Fitting a nanobody to the helices of Ferp_1430

How can one protein cover a surface where greasy and charged groups sit side by side? That is the problem posed by this largely helical site on Ferp_1430, an archaeal UPF0147 protein. A methionine and a tryptophan lie among arginines, glutamates and small polar residues, and any polar group that a binder shields from water needs a new partner. All structures and outcomes here are computed, so any effect on binding is a prediction and not a measurement.

The target sequence is: MNEALKNALDILNKIIHDDSVPRNVRRVASEIKEELSSGENIAVKAATAISTLEELSADPNLPMHVRTMIWNLTSQLERLAVE

The starting nanobody is: QVQLVESGGGSVQAGGSLRLSCAASGVTSSNLDMGWFRQAPGKQREFVAAISMSDGSTYYADSVKGRFTITRDNAKNTMYLQMDSLKPEDTAVYYCNAHVLGSGPLRGTYWGQGTQVTVSS

Backbone model:
Amino acid sequence: MNEALKNALDILNKIIHDDSVPRNVRRVASEIKEELSSGENIAVKAATAISTLEELSADPNLPMHVRTMIWNLTSQLERLAVE
Amino acid sequence: QVQLVESGGGSVQAGGSLRLSCAASGVTSSNLDMGWFRQAPGKQREFVAAISMSDGSTYYADSVKGRFTITRDNAKNTMYLQMDSLKPEDTAVYYCNAHVLGSGPLRGTYWGQGTQVTVSS
Repeated sequence: MNEALKNALDILNKIIHDDSVPRNVRRVASEIKEELSSGENIAVKAATAISTLEELSADPNLPMHVRTMIWNLTSQLERLAVE
Repeated sequence: QVQLVESGGGSVQAGGSLRLSCAASGVTSSNLDMGWFRQAPGKQREFVAAISMSDGSTYYADSVKGRFTITRDNAKNTMYLQMDSLKPEDTAVYYCNAHVLGSGPLRGTYWGQGTQVTVSS
């Protein structure tokens, strides 16, 4: 299978289960995980996810580890979003 | 145009030290995060460490915490990774990475070409 997808799901799981991550970020990560787990329209769903994460990551008040996890996640999603 | 230039890779015996550098050009240090990822043969790229160039806060992967130290020199727009107590499992190509906050992940993310680090037992 696509290793970028496996990595993205792993990062999403880490975000979802990290209580130090703000609730709105954890909720978005859970929604993205469900969308990508369907196996359909992965490229479109990855592109949509990048847009949502971009808005979240623009907040410089997010803890550094959260920004870094989003950064790493986005790099994996970019490989999935073929355009 | 943003460019990242890595240096400092090489070979060392286990227990040794190396220091990696990454100089950024074409970008200011305000609203910039920089970091290191690494990729060992046959493995996926993994996060190593990151630093905010604006306020100096840092974050480390658990596998390197206590052994690696990331620092910055804003006058040179450069970050450094001091790698101490190196182990053979640290062998990888190390990539400098930069993210401009507020520019979007696709357009605001930049990668260097990578530098090889080899740790022999």

Both chains are numbered sequentially, without an antibody numbering scheme. At the start, the binder's three variable loops, CDR1, CDR2 and CDR3, reach the target between E54 and W71, while its framework meets target E3, N7, T68, N72 and R79. Every mutation is made in the binder and judged against the working design, the best one so far.

What does D to Y at position 33, in CDR1, do? It is predicted to be harmful. The aspartate lies against target M64 and forms a salt bridge with target R67, whereas the tyrosine design has no reliable modelled placement. Losing the negative charge or adding a bulky ring could each be responsible.

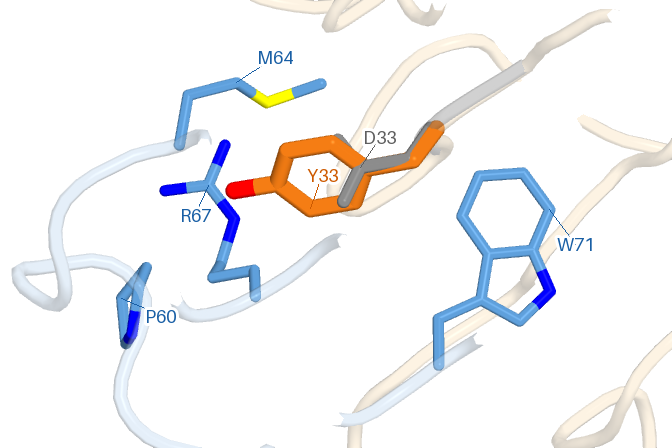
D to Y at position 33, overlaid on the earlier pose near target P60, M64, R67 and W71, with the old side chain gray, the new one orange and target residues blue. Each close-up shows one of several predicted models, with close polar atoms joined by dashes; the description keeps to bonds found in a majority of the models.

How does S to P at position 52, in CDR2, fare? The mutation is computed to be unfavorable. Serine only grazes target M64 and R67, yet with proline the complex becomes uncertain. Proline removes a hydroxyl and restricts the backbone, either of which might disturb the loop.

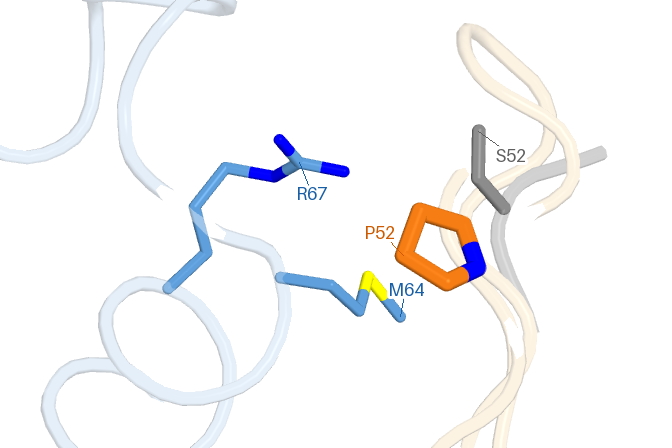
S to P at position 52, overlaid on the earlier pose near target M64 and R67.

What about T to V at position 58, also in CDR2? This is predicted to be helpful, and V58 enters the working design. Valine keeps the branched shape of threonine, with a methyl replacing the hydroxyl. Neither residue touches the target consistently, so the contacts leave the gain unexplained.

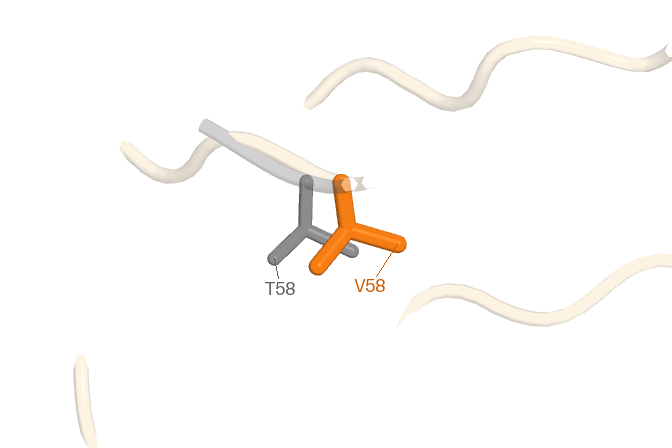
T to V at position 58, with no target residue close enough to be drawn.

What follows from D to R at position 33? The mutation is predicted to be very harmful. In the working design, binder D33 rests on target M64 and W71 and pairs with target R67. The arginine design finds no dependable pose, plausibly because a long, positive side chain now faces another positive charge.

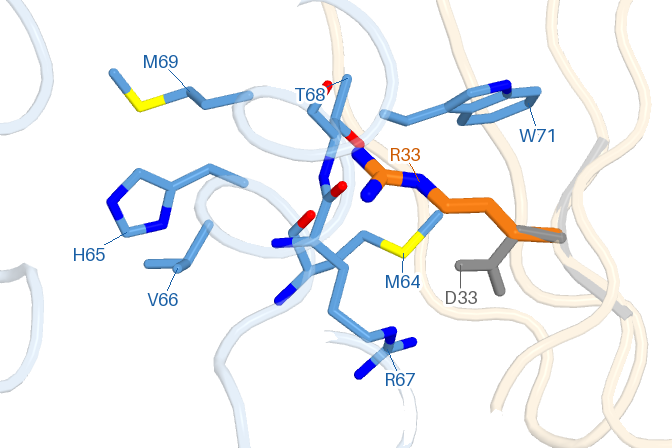
D to R at position 33, overlaid on the earlier pose near target M64, R67 and W71.

How does S to G at position 52 compare? It is computed to be unfavorable. Binder S52 now sits against target M64, and without its side chain the placement of the binder is unclear. Glycine cannot crowd anything, so the serine probably contributes something itself, through contact or support for the loop.

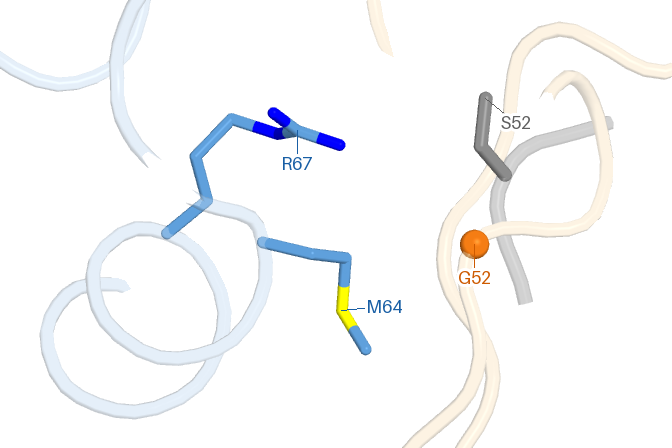
S to G at position 52, beside target M64 and R67.

And S to F at position 52? A strongly unfavorable effect is computed. A phenyl ring might seem a natural partner for target M64, which the serine touches, but no convincing complex emerges. The ring may simply be too large for the space.

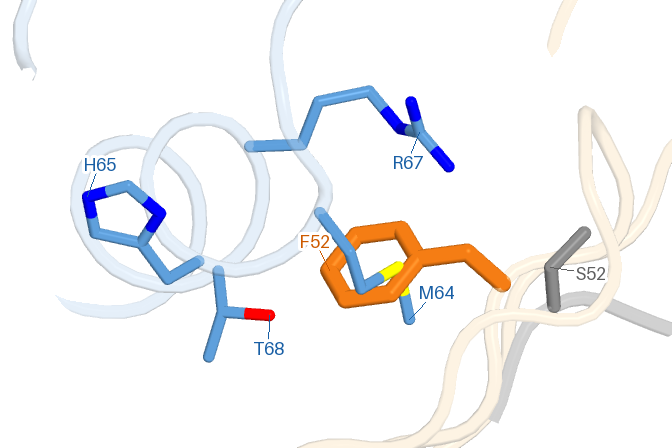
S to F at position 52, overlaid on the earlier pose near target M64, H65, R67 and T68.

What is the effect of G to K at position 104, in CDR3? It is predicted to be harmful. The glycine has no lasting contact with the target, and the lysine design has no trustworthy pose, so contacts offer no explanation. The loop may depend on backbone angles that glycine adopts most easily.

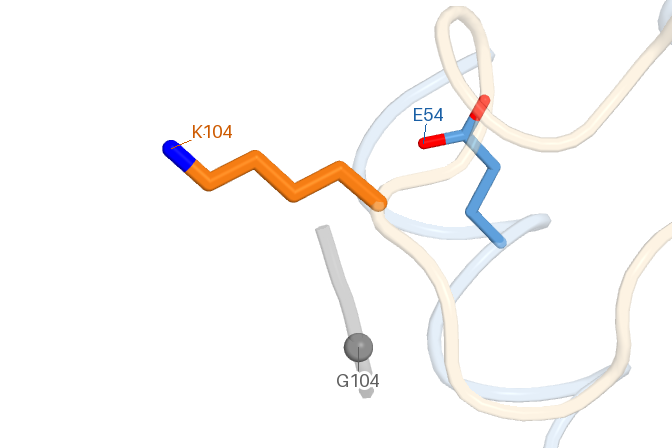
G to K at position 104, overlaid on the earlier pose near target E54.

Where does S to N at position 52 lead? This mutation is computed to be unfavorable. Asparagine is polar and only modestly larger, but the serine's fit against target M64 gives way to an uncertain complex. Taken with proline, glycine and phenylalanine, it suggests that both the small size and the hydroxyl of serine may matter.

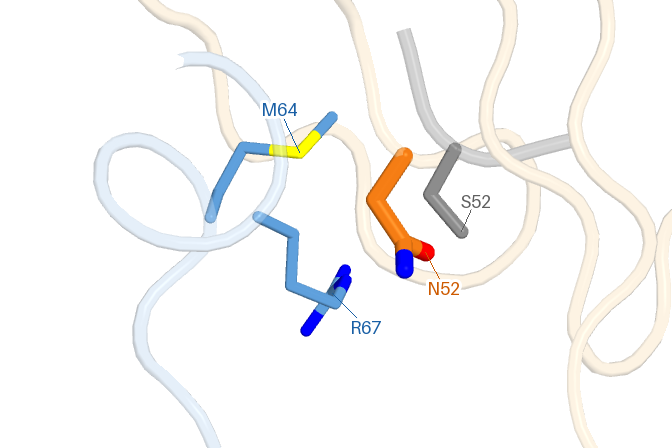
S to N at position 52, beside target M64 and R67.

What happens when D to F at position 33 is combined with H to R at position 99, in CDR3? The pair is predicted to be very harmful. Beforehand, binder D33 holds its salt bridge to target R67, and both it and binder H99 touch target W71; afterward there is no secure pose. The lost charge pair fits the other results at position 33, but neither mutation can be blamed alone.

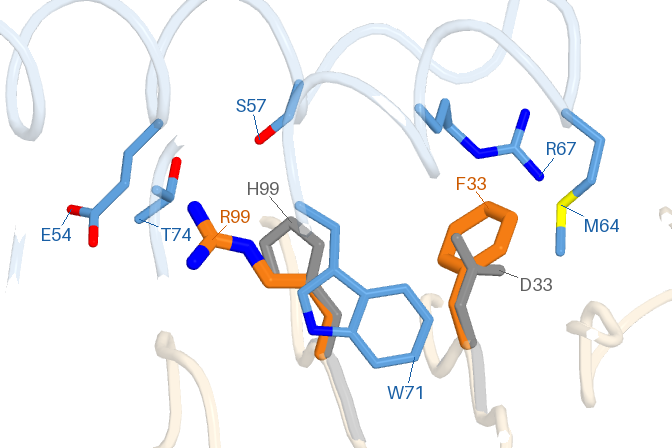
D to F at position 33 and H to R at position 99, overlaid on the earlier pose near target E54, M64, R67 and W71.

How is I to L at position 51, in CDR2, received? It is computed to be unfavorable. Isoleucine merely brushes target M64, which hardly explains why its isomer leaves the complex in doubt. Moving the branch point may alter the binder's internal packing beneath the loop.

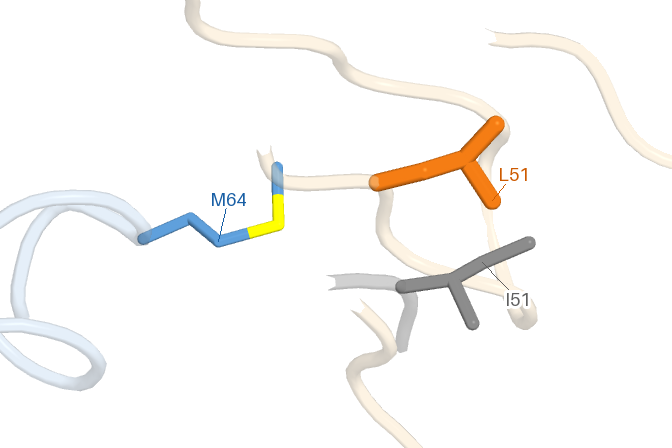
I to L at position 51, beside target M64.

What comes of S to W at position 57 of the binder's CDR2? The mutation is predicted to be very harmful. This serine sits at the edge of target M64, and with tryptophan the binder has no well-defined placement. As at position 52, a large ring seems hard to accommodate near the methionine.

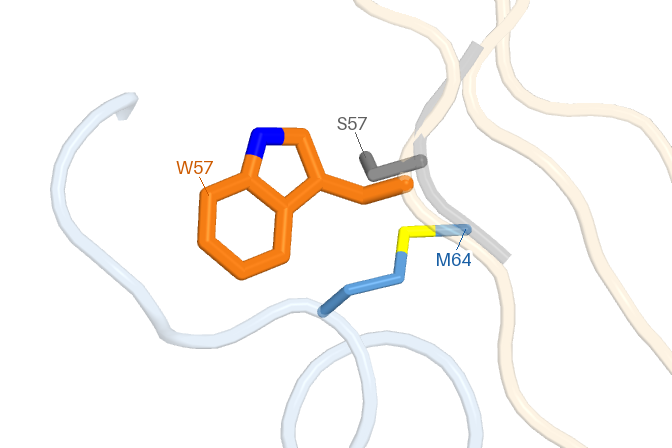
S to W at binder position 57, beside target M64.

What does N to G at position 97, at the base of CDR3, do? It is predicted to be very helpful, and G97 joins the working design. Asparagine presses on target W71 and hydrogen bonds to it, while glycine makes only glancing contact. Lost contacts do not by themselves explain a gain, but removing the side chain may let the tryptophan settle better among the surrounding binder residues. A modelled hydrogen bond is not always worth the room it takes.

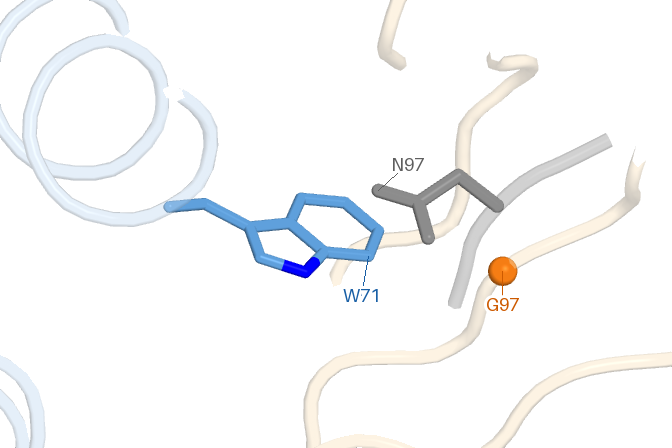
N to G at position 97, beside target W71.

How does L to Y at position 101, in CDR3, turn out? It is computed to be favorable, and Y101 is kept. Leucine leans on target R67, whereas tyrosine also covers target A58 and P60 and adds a hydrogen bond to R67. A flat ring with a polar tip appears to suit this mixed patch. Elsewhere, binder Y59 gains contact with target M64 as binder D33 loses it, and binder Q44 gives up its hydrogen bond to target R79.

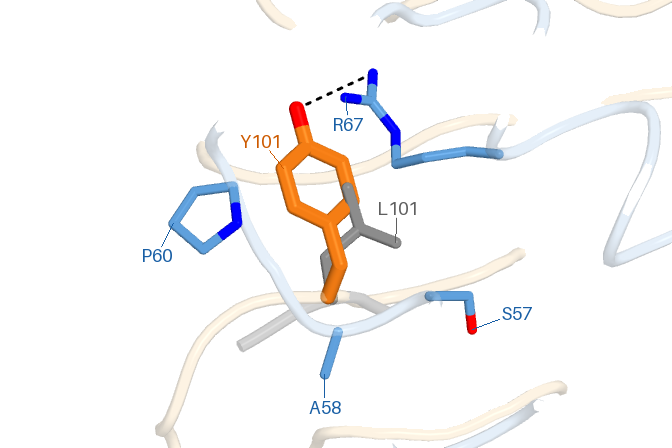
L to Y at position 101, among target S57, A58, P60 and R67.

What about G to H at the neighboring position 102? This is predicted to be harmful. The glycine backbone hydrogen bonds to the backbone of target A58, while histidine keeps no regular contact. Binder H99 also leaves target S57 to bond with target E54, and binder Y59 loses target M64. New contacts from binder D33 and T109 to target W71 apparently fail to compensate. Glycine probably allows a close backbone approach that histidine prevents.

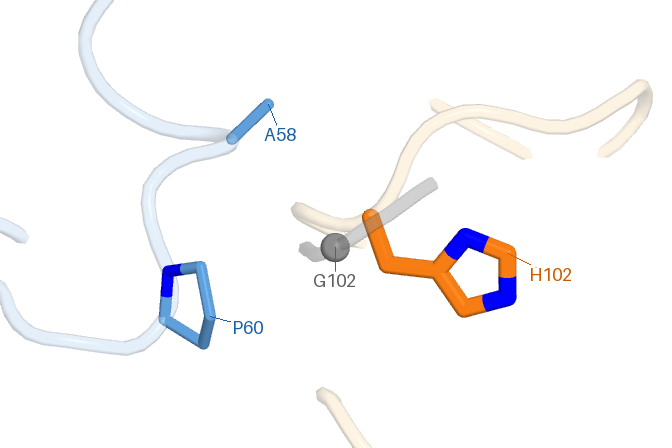
G to H at position 102, near target A58 and P60.

What is the result of Y to D at position 101? It is computed to be strongly unfavorable. Aspartate might be expected to pair with target R67, but it only skims that residue and target S57, giving up the tyrosine's packing and hydrogen bond. Binder D33 regains target M64, yet binder H99 loses target S57 and binder G102 loses its backbone bond to target A58. With leucine and tyrosine both doing better, this position seems to need reach and nonpolar surface more than charge.

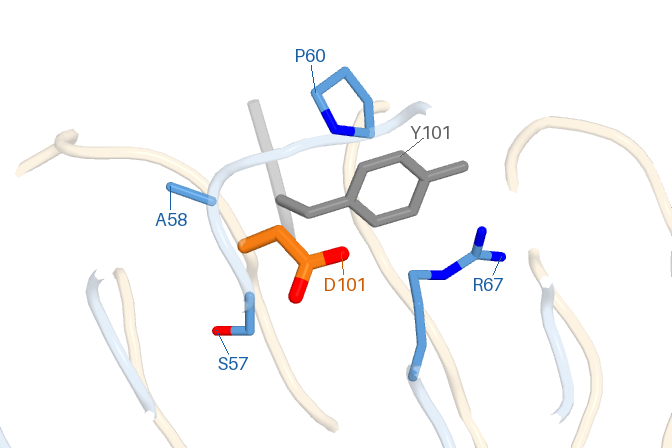
Y to D at position 101, among target S57, A58, P60 and R67.

How does Y to F at position 59, in CDR2, compare? It is predicted to be harmless, with no real gain, so the working design stays as it is. Both rings lie against target M64, H65 and T68, which suggests that the hydroxyl adds little.

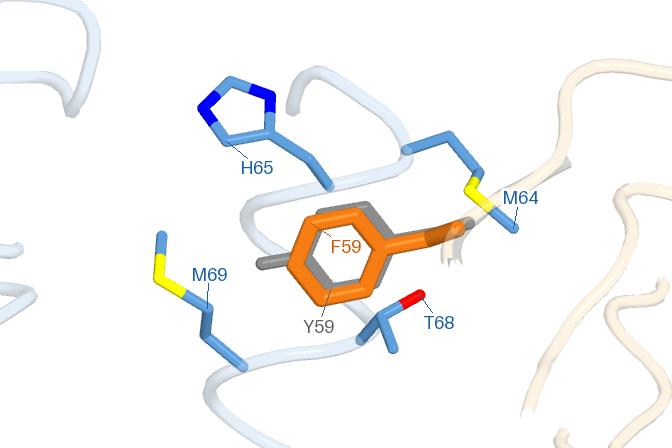
Y to F at position 59, against target M64, H65, T68 and M69.

What does N to D at position 31, in CDR1, bring? The mutation is computed to be about neutral and is not adopted. Either residue only just reaches target P60, which offers no charge to pair with. The hydrogen bond from binder Q44 to target R79 returns, without an evident benefit.

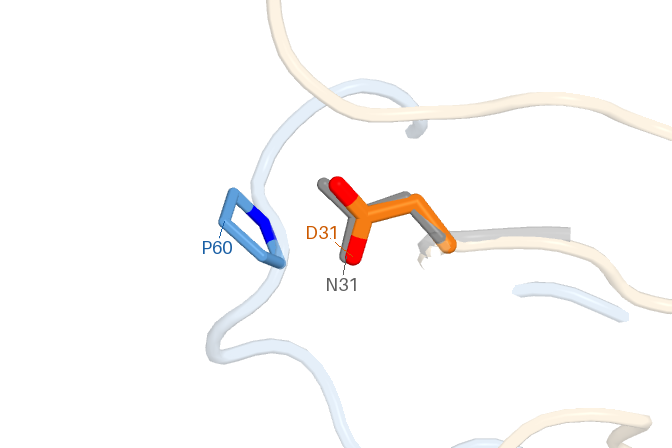
N to D at position 31, near target P60.

What happens with Y to V at position 59 together with T to Y at position 109, in CDR3? The pair is predicted to be helpful, and both are kept. Valine preserves the contacts with target M64, H65 and T68. At position 109, threonine touches target W71, while tyrosine also reaches target T74 and hydrogen bonds to target S57. Binder D33 and S52 pick up contact with target M64 as well. The tyrosine's wider reach is a plausible contributor, but neither mutation is tested alone, so the credit belongs to the pair.

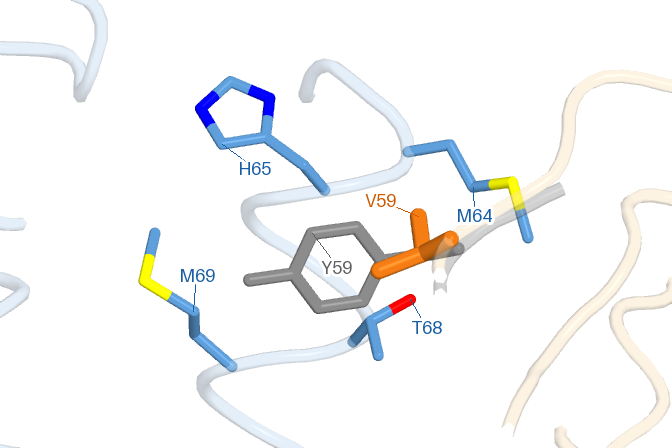
Y to V at position 59, against target M64, H65, T68 and M69.

This is the best design overall, carrying V58, V59, G97, Y101 and Y109. It is predicted to be a large improvement on the start, with a confidently modelled interface.

Its sequence is: QVQLVESGGGSVQAGGSLRLSCAASGVTSSNLDMGWFRQAPGKQREFVAAISMSDGSVVYADSVKGRFTITRDNAKNTMYLQMDSLKPEDTAVYYCGAHVYGSGPLRGYYWGQGTQVTVSS

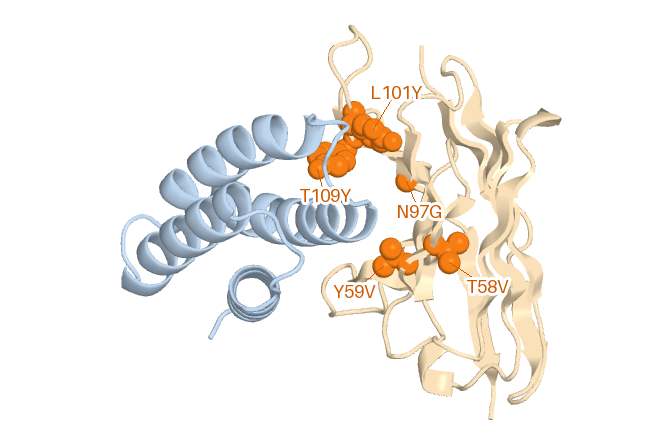
The whole final complex, with the target pale blue, the binder pale orange and side chains that differ from the start as orange spheres.

What, then, does this target want from a binder? The predictions favor an interface built around target R67, W71 and M64. At R67 they favor a short acidic side chain at binder position 33 and a tyrosine at 101, which both hydrogen bonds to the arginine and covers target A58 and P60. At W71 they favor room, with glycine at binder position 97 and a surround of binder F37, H99, Y109 and W111. At M64 they favor small serines at binder positions 52 and 57, with either a ring or a valine workable at 59, although valine appears only alongside Y109.

Around this core, the predictions favor glycine at binder position 102 for its backbone bond to target A58, along with binder G104, I51 and V58, whose value may lie in shaping the binder. In the final model, binder R107 pairs with target E55, binder F47 rests on target T68 and N72, and binder Q44 and R45 hold target E3, Q76 and R79, though none of these binder positions is varied. The predictions argue against giving up the negative charge at binder position 33, placing large rings at 52 or 57, adding side chains at 102 or 104, and exchanging the ring at 101 for a short acid merely because an arginine is nearby.